User: What chemical problem does this site on a DUF6894 family protein from Acetobacteraceae pose for a minibinder?

Target: MPRFFFDIDDGETQSTDEEGTELLDGEAASREATSVLPEIARNRRLGGNRRDLTCDVRNGGGQVIFTTSLSQVGRWLKQPLQEVS

Starting binder: LRRRYYLLEYRIPRDSIDRDAFRAALEAAPDRFEVEDDGGSHHLIRHRGRVVARYYWDGDEFVLELGGVDDPEEYEEVIEPILDLFIAAVAAAR

Co-folded model of the target and the binder:
Amino acid sequence: MPRFFFDIDDGETQSTDEEGTELLDGEAASREATSVLPEIARNRRLGGNRRDLTCDVRNGGGQVIFTTSLSQVGRWLKQPLQEVS
Amino acid sequence: LRRRYYLLEYRIPRDSIDRDAFRAALEAAPDRFEVEDDGGSHHLIRHRGRVVARYYWDGDEFVLELGGVDDPEEYEEVIEPILDLFIAAVAAAR
């Protein structure tokens, strides 16, 4: 199976994946990248700041073939969340 | 004296989540959450009659907004379960 590399910026730290993971194809790699960002975001509480998380998928030739992102914003409100239409 | 209120907003590419699967998961626990349309493009998530979250598409993004009081018990009882279902719906998307 081809090997893919997942480079993650979690809003504080950038990590470069040097080990990689064997996956069926680029679509499987893109699904893996997409699922990881919400998990990372959940493990950190946000206290009134913005975090932009990204994951780039590289193939064995070093090319970025897919990128995905998650934006996480926290803010304090003067009133509870309101119903809107 | 007063409780603080917060809004926690998540934005992801709209293709990253199966919105119908997310709704179905929320509704599978009817004593916890109710999902309704607000008469427009937003879906409201209620817990015990109070709006605690909403979600919608905004252009190419899926948006999940979570609101509540700064109370660890409410966060664990309401917000964490919604986030768990959101994460599962992202993992299940194609």

Advisor: The binder must satisfy a strand's backbone hydrogen bonds while covering a neighbouring helix and loops that mix greasy and charged side chains. It starts with its first strand paired along the target's Ser71 to Leu77 and its second helix against the target's helix. All structures and binding outcomes here are computed, not measured.

User: Taking the best design so far as the template, does E9Q undermine what it does well?

Advisor: No, it is predicted to keep pace. This first-strand position loses its salt bridge to the target's Arg75 but keeps its backbone hydrogen bond with Val73, so the charge seems dispensable.

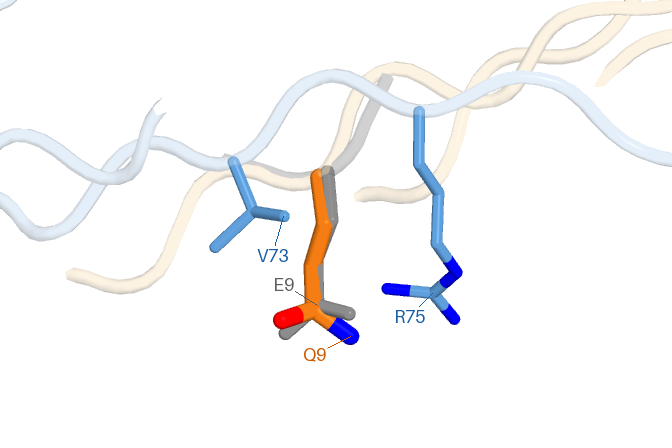
E9Q near the target's Val73 and Arg75, with the old side chain gray, the new one orange and target residues blue. Only one of the repeated predictions is pictured each time, with dashes for its possible hydrogen bonds; some don't hold up in repeat predictions, and the text doesn't count them.

User: Does L83Y improve or worsen binding?

Advisor: It improves predicted binding. In the binder's second helix, leucine only grazes the target's Arg42. Tyrosine packs against Arg42 and Pro38 and hydrogen-bonds to the Pro38 backbone, plausibly because it offers both a broad ring and a hydroxyl. Nearby, the binder's Glu80 gains a salt bridge to Arg42, while its Ile87 loses contact there. This variant becomes the template.

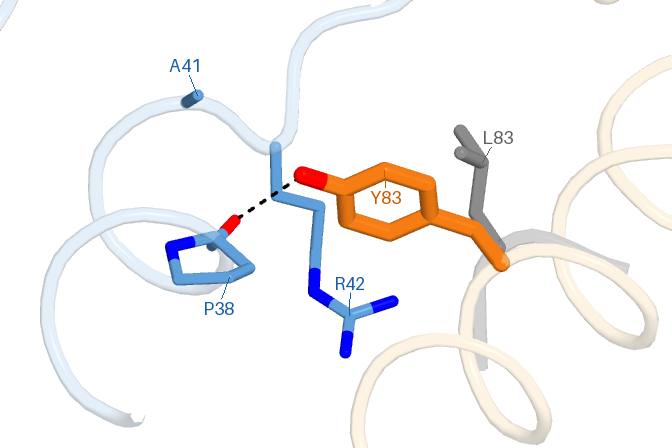
L83Y with the target's Pro38, Ala41 and Arg42.

User: Suppose someone swaps in E65Q. Is that an upgrade?

Advisor: No, it is modelled as a wash. Charged or neutral, this fifth-strand residue only brushes the target's Arg75 and Leu81.

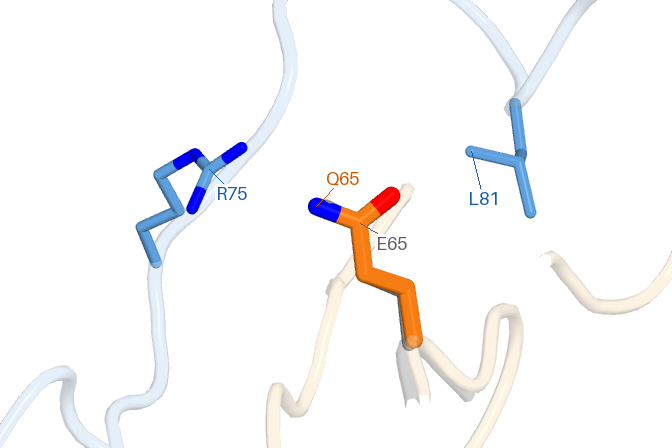
E65Q with the target's Arg75 and Leu81.

User: Could D84E boost affinity?

Advisor: No, predicted binding stays level. Either acid reaches from the second helix to form a salt bridge with the target's Arg42. The binder's Glu80 loses its own bridge to that arginine at no evident cost.

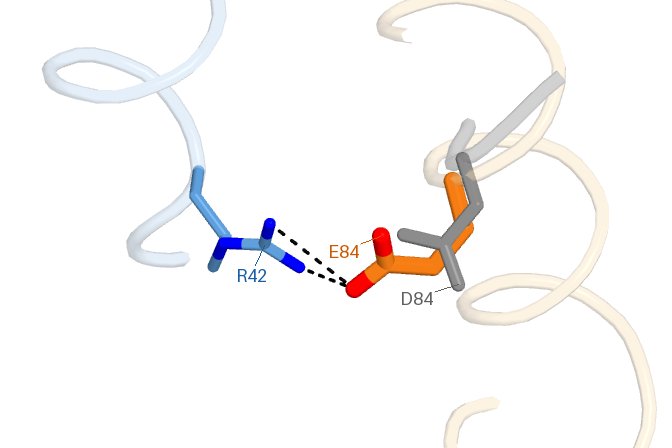
D84E with the target's Arg42.

User: Does V51L compromise binding?

Advisor: No, it is a predicted improvement. From the fourth strand, valine packs on the target's Leu81 alone, whereas leucine also reaches Gln82 and Glu83. The longer nonpolar side chain probably covers this loop better. The binder's Leu8 also gains contact with the target's Arg44. The template now carries L83Y and V51L.

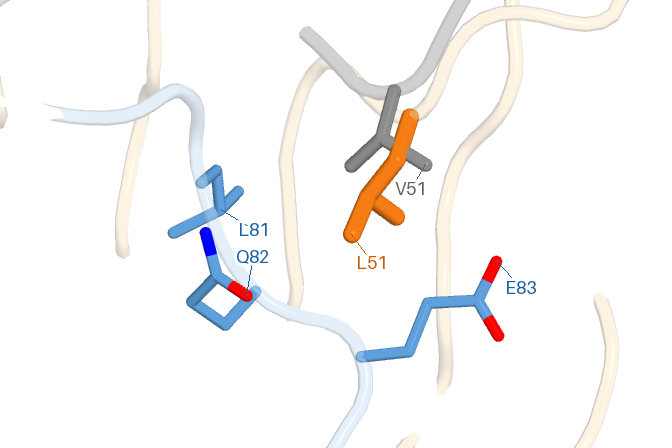
V51L with the target's Leu81, Gln82 and Glu83.

User: Does E73A undermine the template?

Advisor: No, computed binding holds up. Neither residue at this second-helix position keeps steady contact with the target.

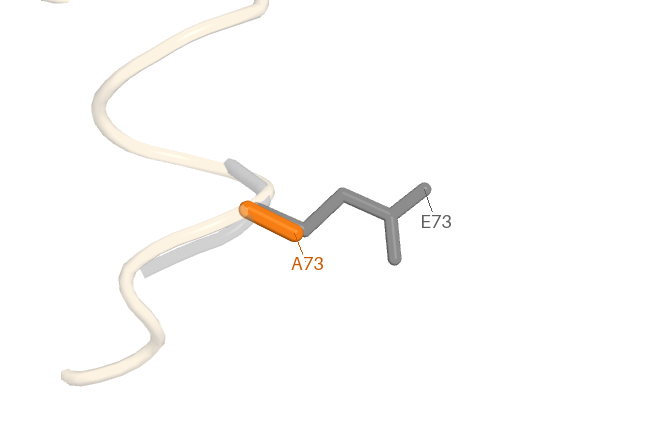
E73A, with no target residue close enough to draw.

User: Is binding better or worse with R94Q?

Advisor: Neither; the prediction looks neutral. At the binder's end, arginine skims the target's Arg31, while glutamine packs on Arg31 and Thr34. Extra contact does not always bring a gain, and the template stands.

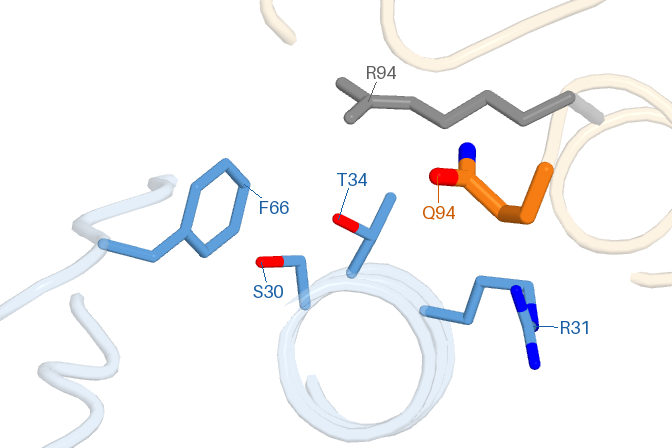
R94Q with the target's Ser30, Arg31, Thr34 and Phe66.

User: Would P13R be an upgrade?

Advisor: No, expect about the same binding. Proline, in the first strand, lightly touches the target's Thr68 and Ser69, and arginine finds no lasting partner.

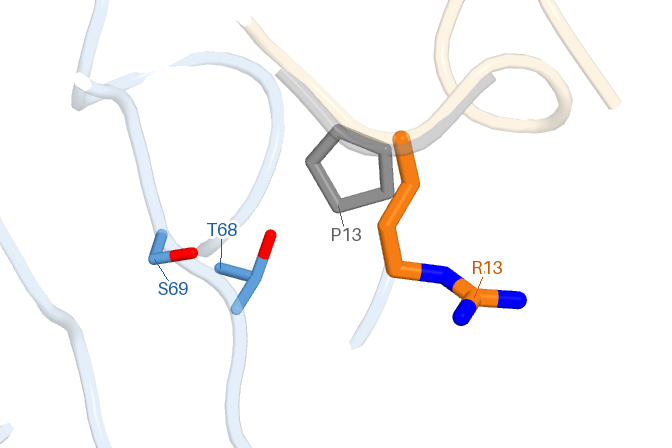
P13R with the target's Thr68 and Ser69.

User: Could Y6M strengthen binding?

Advisor: No, it is predicted to weaken it. This first-strand tyrosine packs on the target's Arg44, Leu46 and Trp76. Methionine keeps Trp76 and picks up Gly74 but loses the other two, and the binder's Leu7 stops packing on the target's Arg75. A broad ring seems better able to span the target's loop and strand, so tyrosine stays.

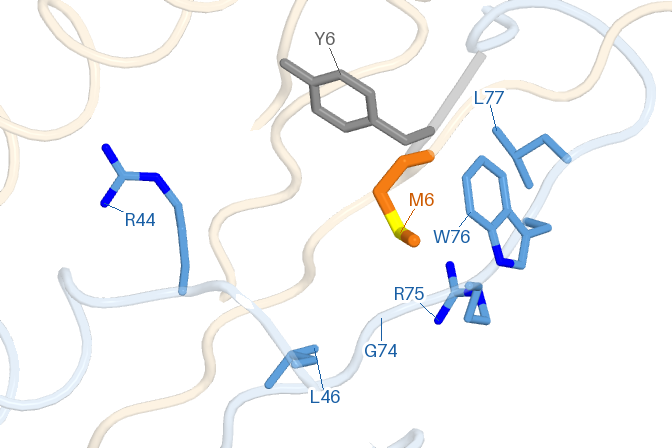
Y6M with the target's Arg44, Leu46 and Gly74 through Leu77.

User: Does D15Q compromise binding?

Advisor: No, it matches the template in the prediction. This binder loop position has no steady target contact, with or without its charge.

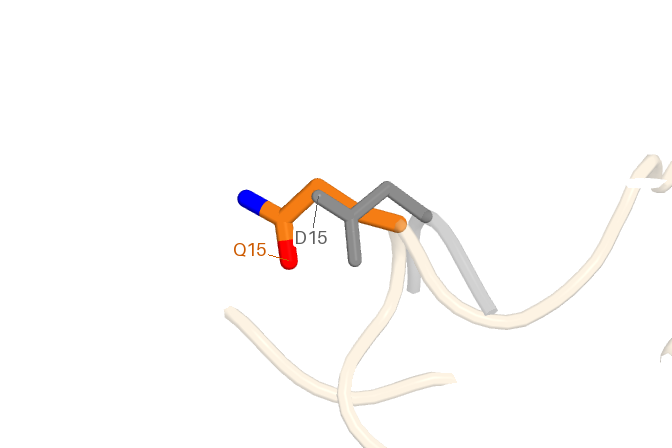
D15Q, with no target residue near enough to show.

User: Does R4F undermine the interface?

Advisor: Yes, predicted binding falls. In the loop before the binder's first strand, both residues pack on the target's Trp76, so the contacts don't explain the drop. A rigid ring may fit poorly here, but that is a guess. Arginine stays.

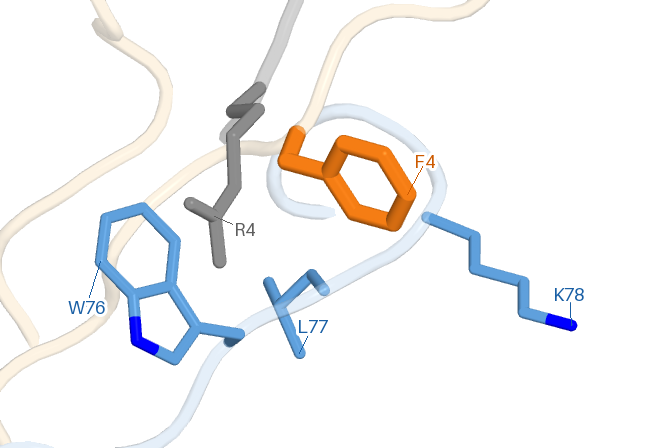
R4F with the target's Trp76, Leu77 and Lys78.

User: Does A91S help or hurt?

Advisor: Neither, by the prediction. Both small residues, late in the second helix, just graze the target's Ser35, and the hydroxyl adds no hydrogen bond to it.

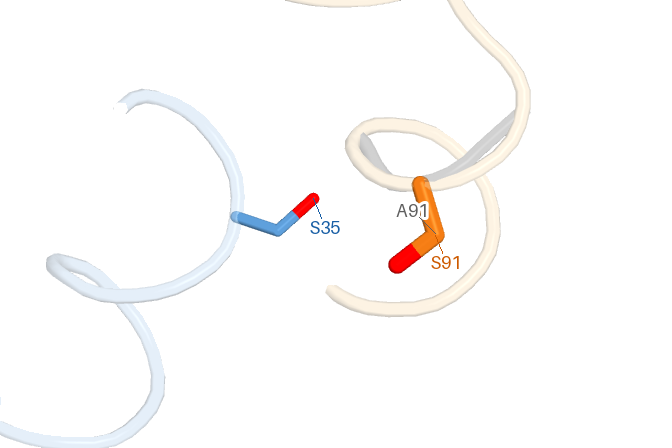
A91S with the target's Ser35.

User: Suppose A53E goes in. Is that an upgrade?

Advisor: No, a predicted downgrade. Alanine, in the fourth strand, sits lightly against the target's Leu81, while glutamate makes no steady contact. The binder's Leu51 loses Leu81, its Arg46 loses a salt bridge to the target's Glu83, and its Leu8 shifts from the target's Arg44 to Gln72. A larger, charged group beside a greasy leucine may unseat the target's loop. Alanine stays.

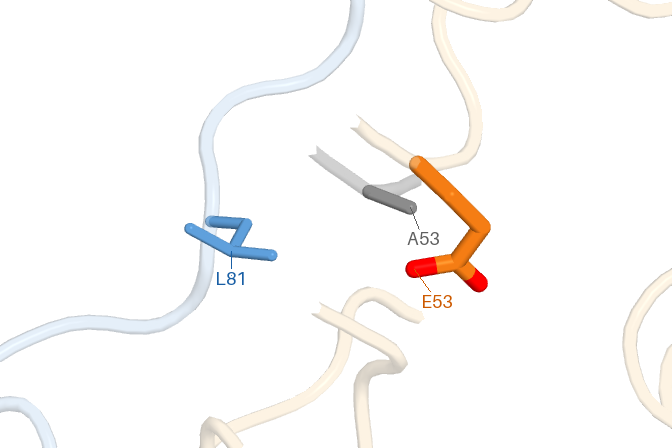
A53E with the target's Leu81.

User: Could R54H boost affinity?

Advisor: No, it is expected to stay level. This fourth-strand arginine hydrogen-bonds to the backbone of the target's Gln82 and Glu83, whereas histidine packs on Leu81. Elsewhere, the target's Arg50 gains a salt bridge with the binder's Glu9 but also nears the like charge of its Arg11. These changes may offset one another.

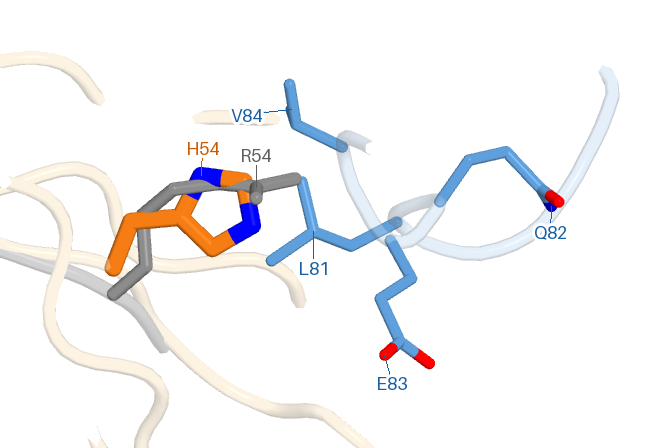
R54H with the target's Leu81 through Val84.

User: Does R54K compromise binding?

Advisor: No, it is modelled as matching the template. Lysine keeps the hydrogen bond to the target's Gln82 backbone, loses the one to Glu83 and packs on Leu81. The position appears to accept several ways of touching this loop.

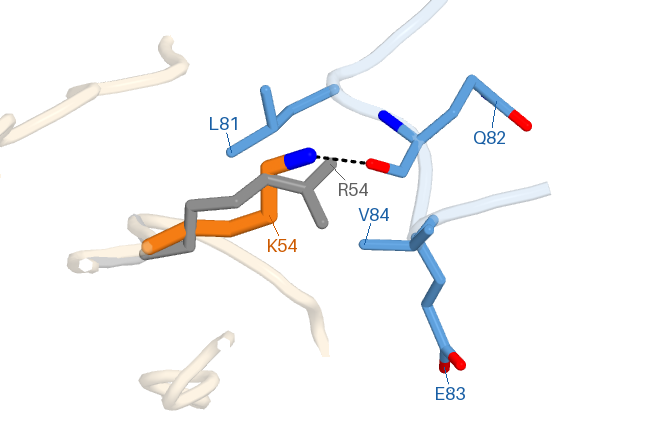
R54K with the target's Leu81 through Val84.

User: Does H42D undermine the template?

Advisor: No, predicted binding keeps pace. Histidine, in a binder loop, has only a glancing contact with the target's Ser85, which aspartate gives up without apparent penalty.

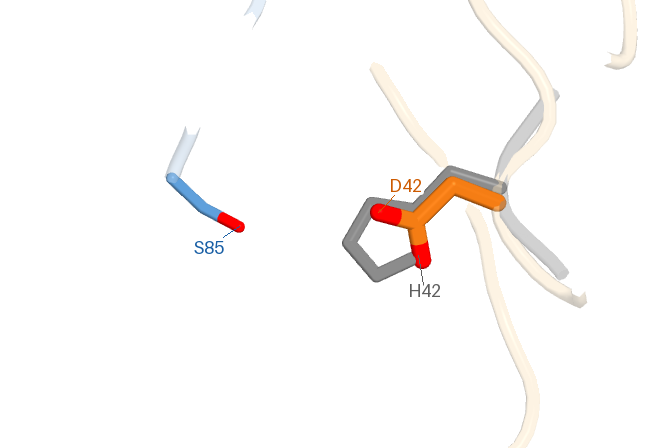
H42D with the target's Ser85.

User: Does R4A improve or worsen binding?

Advisor: Neither; it is computed to be neutral. Alanine still packs on the target's Trp76. Arginine's length and charge therefore seem unnecessary, which suggests that phenylalanine's drop comes from something the ring introduces.

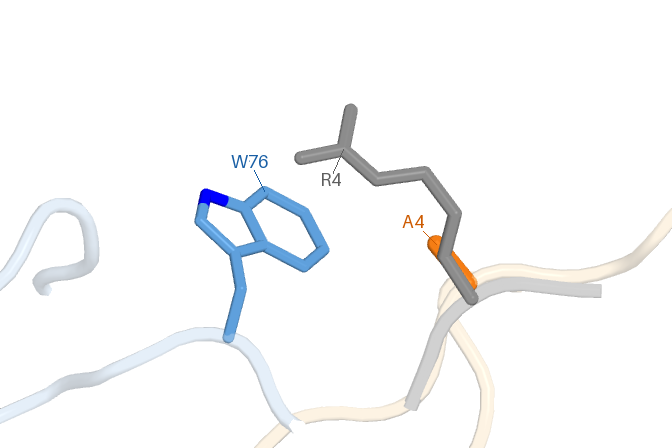
R4A with the target's Trp76.

User: Which design is best overall?

Advisor: The one carrying just L83Y and V51L. It is predicted to bind far better than the start, with a confidently modelled interface.

Final binder: LRRRYYLLEYRIPRDSIDRDAFRAALEAAPDRFEVEDDGGSHHLIRHRGRLVARYYWDGDEFVLELGGVDDPEEYEEVIEPIYDLFIAAVAAAR

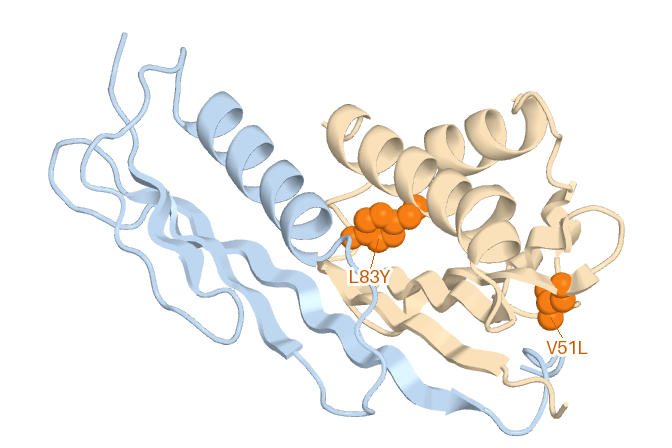
The final complex, with the target pale blue, the binder pale orange and the side chains that differ from the start as orange spheres.

User: What does this target want from a binder?

Advisor: The predictions favor a binder strand whose residues 5, 7, 9 and 11 pair with the backbone of the target's Leu77, Arg75, Val73 and Ser71, with a broad ring like Tyr6 spanning the target's Arg44, Leu46 and Trp76.

Against the target's helix, they favor tyrosine at binder position 83, packing and hydrogen-bonding at Pro38, and either acid at 84 serves for the target's Arg42. The binder's nonpolar Phe86, Ile87 and Val90 also cover that helix, though they go untested. At the target's Leu81 to Glu83 loop, leucine is preferred at binder position 51 and alanine at 53, while 54 accepts arginine, lysine or histidine.

Avoid methionine at binder position 6, phenylalanine at 4 and glutamate at 53, and expect little from substitutions at the fringe of the interface.